The site on this DUF4440 domain-containing protein from Pseudomonadota posed a problem of mixed chemistry. Aromatic and aliphatic side chains lay near acids, an arginine and an asparagine-rich loop, so a binder had to cover greasy surface without stranding polar groups.

Target sequence: MALEEELYDIEQGFWLDGKEHFLNHVDARCLLAFPQAGEMHGMHSREEVAATATNANRWRDLRMGNRLFLNSGDDFAIISYRADVTRADGEPYAALISSAYVRRPDGWKLALHQHSPI

The starting binder was a nanobody, numbered sequentially rather than by antibody convention: EVQLVESGGGLVQPGGSLRLSCAASGFDFSLYWMSWVRQAPGKGLEWIGRILFGPYLYYNPSLKSLVTISRDNSKNTLYLQMNSLRAEDTATYYCAREKASDDDTDDFLELIEYWGQGTTVTVSS

In silico complex, binder last:
């Protein structure tokens, strides 16, 4: 399976799957960048990122468009795409997403995730 | 020992604004969803909203235009900004911490594990 396809499968899980997906696929520390949130730009532990994956906070109706992929060497890759989703409160949400992945012995792990709402 | 201490309540005229604060201690604040809830005299609990970080901020639709929830993890403090206050906004306002574990529920009040003592806001007629 091509690396790009593998990373987009992993990425989909961060929107739709539960905490186990995050615990398996987020690096020990991950950079987050979200707009509007002074406290939301920074380095977060895997556990802090996994806290987003609760039953009360499920994204729905995910569509990933304009998918882009860049890798460098054997151990670093970036994906970027447009996400269109429904928030847990039923409101639409759209953003350009950038996610960086690093290779670890047990697989590819998310190391950066950025939202640019549109 | 988990402690949640609200402050900033008091008397305010209709049309006024208040910012409520909640000082949190005894747990790793950044790992927990936090909520604001209010109770008007003689009424039931009314959930206001909940916050974690980034896009993970949700409001009761009926109150969304009146309130803004924020937090400062470096100060272990949760905030509720209220604007354009009306007599019906007279209530005791509670800071709340949600359970670490997830329940399958449609009622956000059921997610709450710890409650503050509350701070009273009175909007004079």
């Amino acid at each position: 399976m091509a690396l790009e396809e593998e990373l987009y499968d992993i990425e989909q899980g961060f929107w739709l799957d539960g905490k186990e997906h995050f615990l398996n696929h987020v690096d020990a520390r991950c950079l987050l960048a979200f707009p509007q949130a002074g406290e939301m730009h920074g380095m977060h532990s895997r556990e802090e990122v996994a806290a987003t994956a609760t039953n009360a906070n499920r994204w729905r109706d995910l569509r990933m468009g304009n998918r882009l992929f860049l890798n460098s060497g054997d151990d670093f890759a970036i994906i970027s795409y447009r996400a269109d989703v429904t928030r847990a409160d039923g409101e639409p949400y759209a953003a350009l997403i950038s996610s960086a992945y690093v290779r670890r012995p047990d697989g590819w792990k998310l190391a950066l995730h950025q939202h640019s709402p549109i | 020992e988990v402690q949640l201490v609200e402050s900033g309540g008091g008397l305010v005229q209709p049309g006024g604004s208040l910012r409520l604060s909640c000082a949190a201690s005894g747990f790793d604040f950044s790992l927990y969803w936090m909520s604001w809830v209010r109770q008007a005299p003689g009424k039931g609990l009314e959930w206001i909203g909940r916050i974690l970080f980034g896009p993970y901020l949700y409001y009761n639709p009926s109150l969304k235009s009146l309130v803004t929830i924020s937090r400062d993890n470096s100060k272990n403090t949760l905030y509720l900004q209220m604007n354009s206050l009306r007599a019906e906004d007279t209530a005791t306002y509670y800071c709340a911490r949600e359970k670490a574990s997830d329940d399958d529920t449609d009622d956000f009040l059921e997610l709450i594990e710890y409650w503050g003592q509350g701070t009273t806001v009175t909007v004079s007629s």

All structures and outcomes were computed, with nothing measured in a laboratory. Each variant was made from, and compared with, the best design so far, called the reference.

The first replacement, D103T, altered a CDR3 aspartate that only grazed target Asn55. Predicted engagement of the target persisted essentially unchanged, and the reference was kept. The threonine brushed target Asn55 and Ala56, suggesting a position too peripheral for the lost charge to matter.

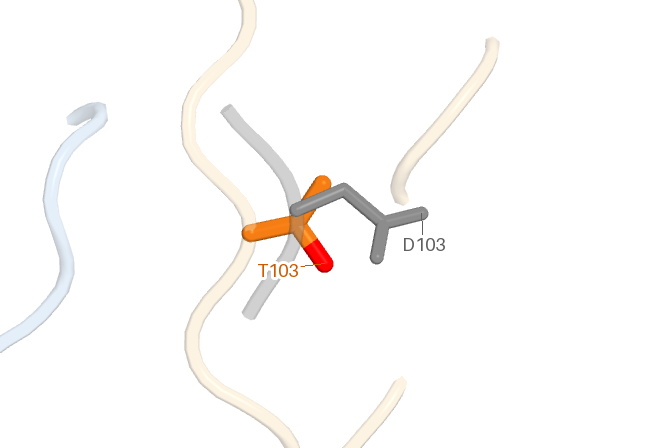
D103T is shown with no target residue near enough to draw; close-ups colour old side chains gray, new ones orange and target residues blue. Each close-up shows one of several predicted models, with close polar atoms joined by dashes; only those that persist from model to model count as bonds in the text.

Y58N replaced a CDR2 tyrosine that hydrogen-bonded to target Asn57 and lay against Asn57, Arg87, Ala88 and Asp89. The resulting binder was predicted to be tighter and became the reference. Its Asn58 hydrogen-bonded to target Asp89, as did the backbone of its Tyr59. Binder Pro55 gained contact with target Tyr93 and His115, while binder Asp102 stopped packing against target Asn55. The smaller amide probably let CDR2 settle closer while giving the acid a partner.

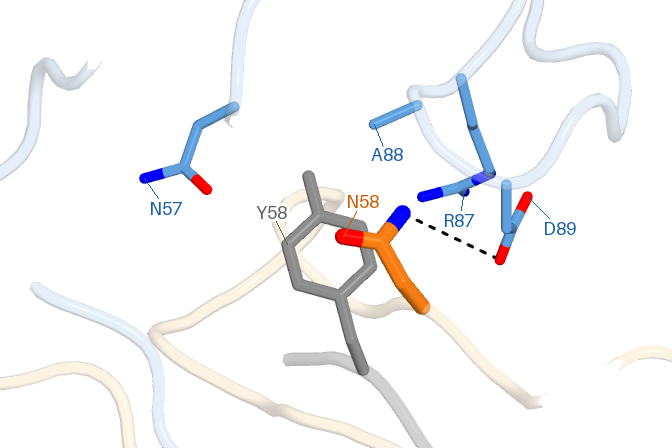
Y58N is shown with target Asn57, Arg87, Ala88 and Asp89.

R50Y exchanged a CDR2 arginine that lightly touched target Thr54, Ala56 and Asn57. Predicted binding was sharply down, so the arginine stayed. The variant could not be placed reliably on the target. Such faint contacts did not explain the loss, though the arginine may have supported the binder's loops or complemented the acidic target.

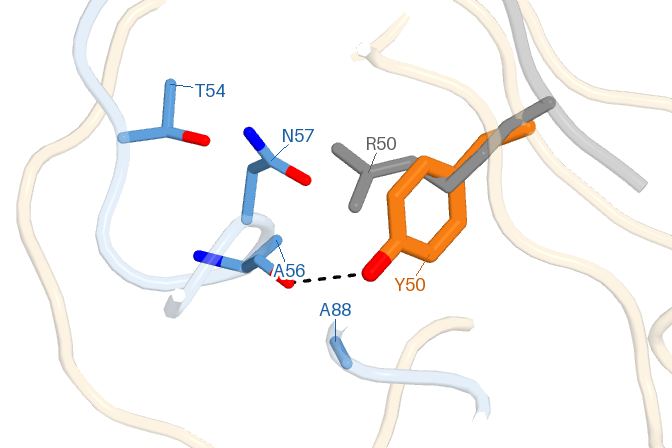
R50Y is shown with target Thr54, Ala56, Asn57 and Ala88.

N58I removed the binder amide that met target Asp89. Modelled binding deteriorated greatly versus the reference, and the asparagine was retained. No dependable arrangement of the complex emerged. Unlike both tyrosine and asparagine, isoleucine has no side-chain hydrogen-bonding group and branches near the backbone, and either feature may have suited this polar spot poorly.

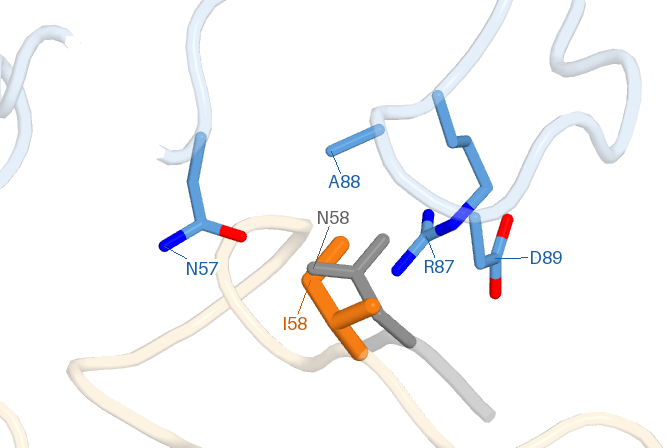
N58I is shown with target Asn57, Arg87, Ala88 and Asp89.

S101Y enlarged a CDR3 serine that just reached target Thr54. In the computed complex this change reduced affinity, and it was dropped. The tyrosine found no lasting partner, and target Asn55 lost both its backbone hydrogen bond with binder Asp102 and its packing with binder Asp104. The large ring may have displaced the neighbouring stretch of loop.

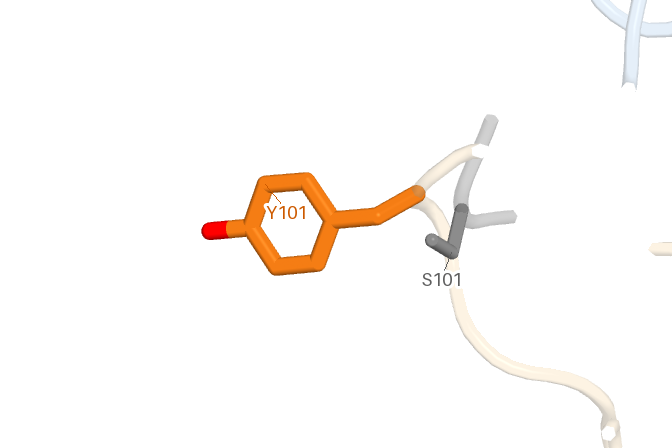
S101Y is shown with no target residue close enough to draw.

G54P replaced a CDR2 glycine that skimmed target Phe34 and Gln36. Modelling suggested that the binder lost affinity, so the reference stood. The bound geometry was uncertain, but proline restricts the backbone and, directly before binder Pro55, may have prevented a turn that glycine allowed.

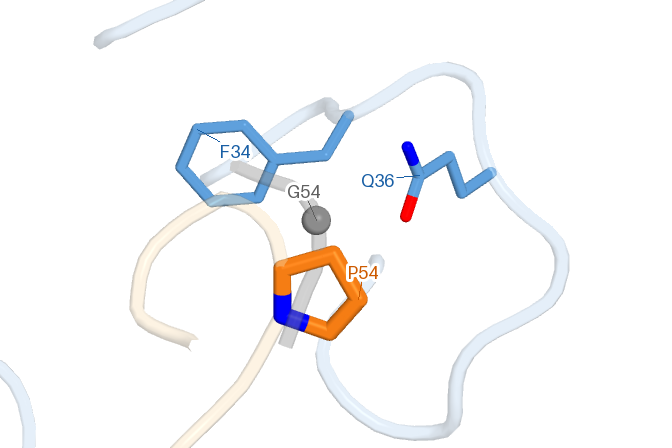
G54P is shown with target Phe34 and Gln36.

L52F changed a CDR2 leucine that rested against target Thr52. Predicted engagement intensified, and this variant became the reference. Phenylalanine covered both Ala51 and Thr52 of the target, although binder Asp102 lost its hydrogen bond to the target Asn55 backbone. A broad ring plausibly fitted better over these small helix residues.

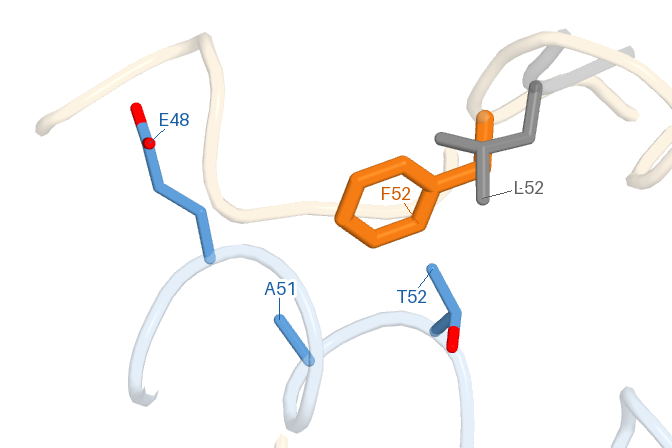
L52F is shown with target Glu48, Ala51 and Thr52.

D104S shortened a CDR3 aspartate in marginal contact with target Asn55. The resulting binder was expected to be about as tight as the reference, which was kept. Serine made no persistent contact, so the acid apparently contributed little in this background.

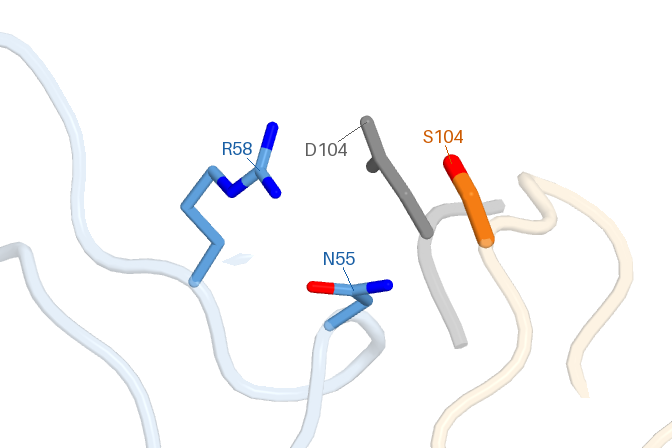
D104S is shown with target Asn55 and Arg58.

L57Y replaced a CDR2 leucine whose backbone hydrogen-bonded to target Arg87. Computed binding was up, and the tyrosine was carried forward. It preserved that bond, added another to the same arginine, and packed against target Gln36 and Arg87. A ring bearing a hydroxyl likely helped by offering these long polar side chains both a flat surface and a bonding partner.

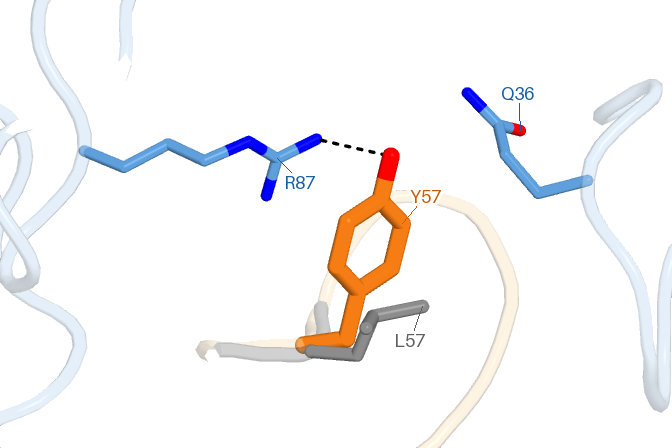
L57Y is shown with target Gln36 and Arg87.

P55T altered the CDR2 proline that nestled against target Phe34, Tyr93 and His115 and bonded through its backbone to target Arg87. Predicted binding deteriorated severely, and the proline stayed. Threonine kept the Arg87 bond and the Tyr93 contact but lost the other two rings, although binder Tyr56 now reached target Phe34. Proline's compact, rigid ring probably supplied both nonpolar fit and loop shape.

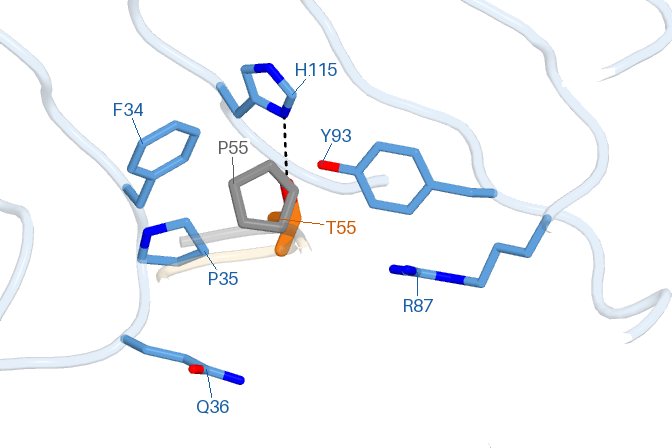
P55T is shown with target Phe34, Gln36, Arg87, Tyr93 and His115.

W33Q, G54K and P55Y came together. In CDR1, Trp33 had packed against target Thr52 and Asn57 and bonded to the Thr52 backbone. Binder Gly54 had skirted target Phe34, Gln36, Ala37 and Glu39, while Pro55 held the contacts just described. In the modelled complex the combination strongly reduced affinity, and it was discarded. No credible placement was found. Losing the proline may have sufficed, given the threonine result, but the three effects could not be separated.

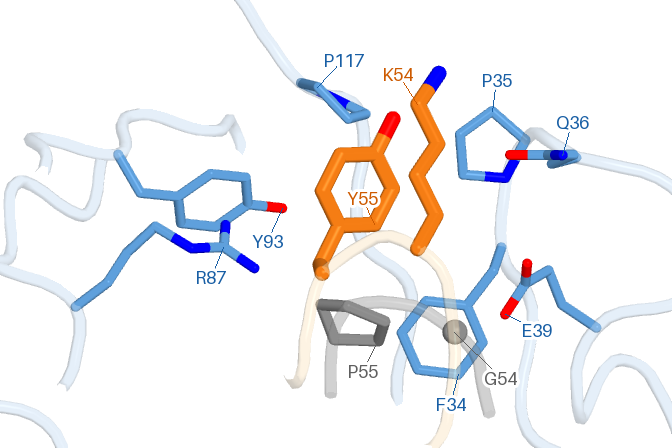
P55Y and G54K are shown with target Phe34, Gln36, Glu39, Arg87 and Tyr93.

S101H revisited the CDR3 serine at the edge of target Thr54. Modelling suggested that the binder retained its affinity, and the reference was unchanged. Like tyrosine, histidine found no stable contact, but its smaller ring was perhaps easier for the loop to accommodate.

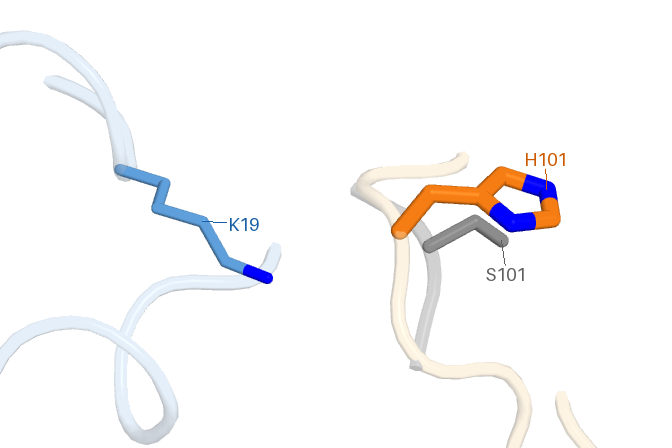
S101H is shown with target Lys19.

Y56T, Y59N and D102Y spanned CDR2 and CDR3. Binder Tyr56 had leaned on target Thr52 and Trp59, and the binder Tyr59 backbone had bonded to target Asp89. Binder Asp102 had touched target Thr54 and, in this reference, bonded to the Asn55 backbone. Predicted engagement waned drastically, and none was kept. With no trustworthy structure, the cause remained open; lost aromatic packing at binder position 56 and crowding at 102 were both plausible.

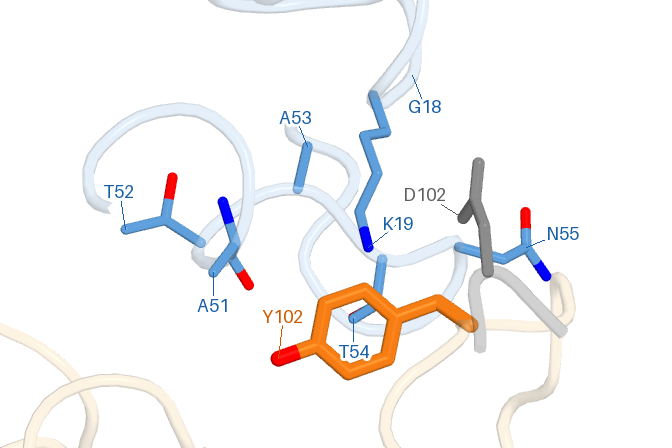
D102Y, laid onto the earlier design's pose, is shown with target Lys19, Ala51, Thr52, Thr54 and Asn55.

S30Y, D102N and T105W were also combined. In CDR1, Ser30 had scarcely reached target Glu48. In CDR3, Asp102 had met target Thr54 and Asn55, and Thr105 had grazed target Asn55 and Ala56. The resulting binder was predicted to be tighter and became the reference. Its Tyr30 packed against target Glu48, its Asn102 formed a backbone-to-backbone hydrogen bond with target Thr54, and its Trp105 lay on target Asn55 and Asn57, bonding to the latter through its own backbone. Binder Tyr56 and Phe108 also gained contact with target Phe34 and Asp89, respectively. Wider coverage of the rim probably helped, though no single replacement could be credited.

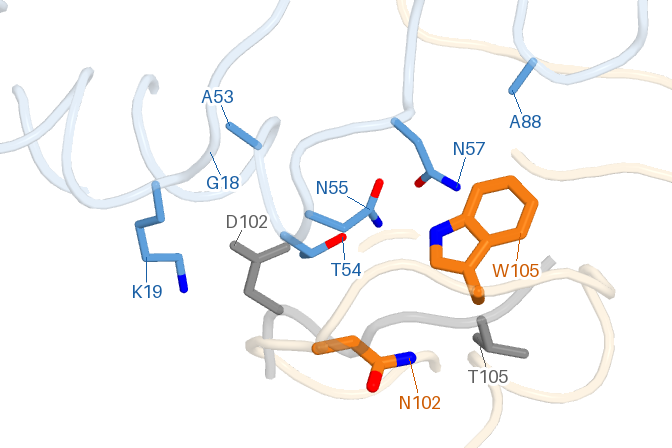
D102N and T105W are shown with target Lys19, Thr54, Asn55, Asn57 and Ala88.

W105L trimmed the CDR3 tryptophan lying on target Asn55 and Asn57. Predicted binding was roughly flat, so the tryptophan remained. Leucine kept only the Asn55 contact, and binder Tyr56 lost target Phe34, implying that neither the indole nor those lost contacts were essential.

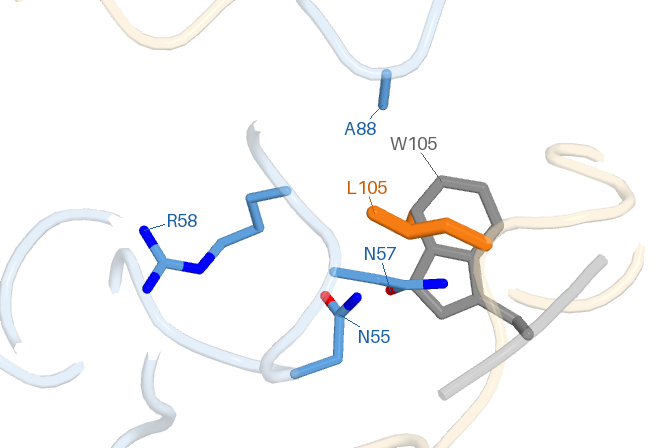
W105L is shown with target Asn55, Asn57, Arg58 and Ala88.

The best design carried S30Y, L52F, L57Y, Y58N, D102N and T105W. Its interface was confidently modelled, and its predicted binding was far better than that of the start.

Final sequence: EVQLVESGGGLVQPGGSLRLSCAASGFDFYLYWMSWVRQAPGKGLEWIGRIFFGPYYNYNPSLKSLVTISRDNSKNTLYLQMNSLRAEDTATYYCAREKASNDDWDDFLELIEYWGQGTTVTVSS

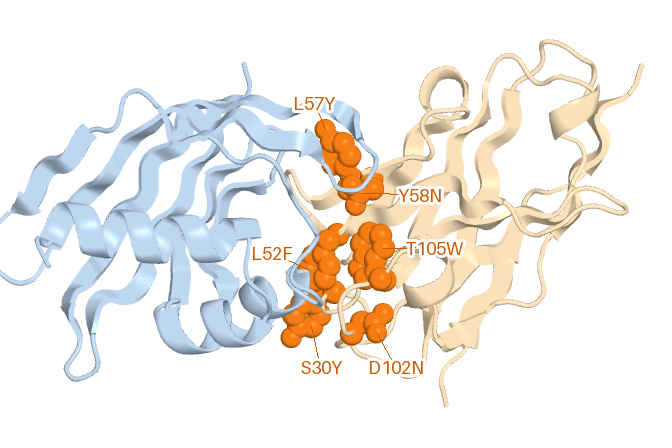
The final complex is shown with the target pale blue, the binder pale orange and side chains differing from the start as orange spheres.

Overall, the predictions favored an interface carried by CDR2. On the nonpolar side, that meant phenylalanine at binder position 52 over target Ala51 and Thr52, and proline at 55 against target Phe34, Tyr93 and His115. Binder Phe53 covered target Leu32, Phe34 and Met40, and binder Tyr56 met target Trp59, though neither was varied alone. On the polar side, they favored tyrosine at binder position 57 for target Arg87 and a small amide at 58 for target Asp89, supported by backbone hydrogen bonds. At the rim, binder Tyr30, Asn102 and Trp105 were favored as a set, with leucine serving about equally at 105, while the replacements at 101, 103 and 104 offered no gain. The predictions argued against giving up binder Arg50 or Pro55, stiffening Gly54 with proline, putting a branched hydrocarbon at 58, or placing tyrosine at 101.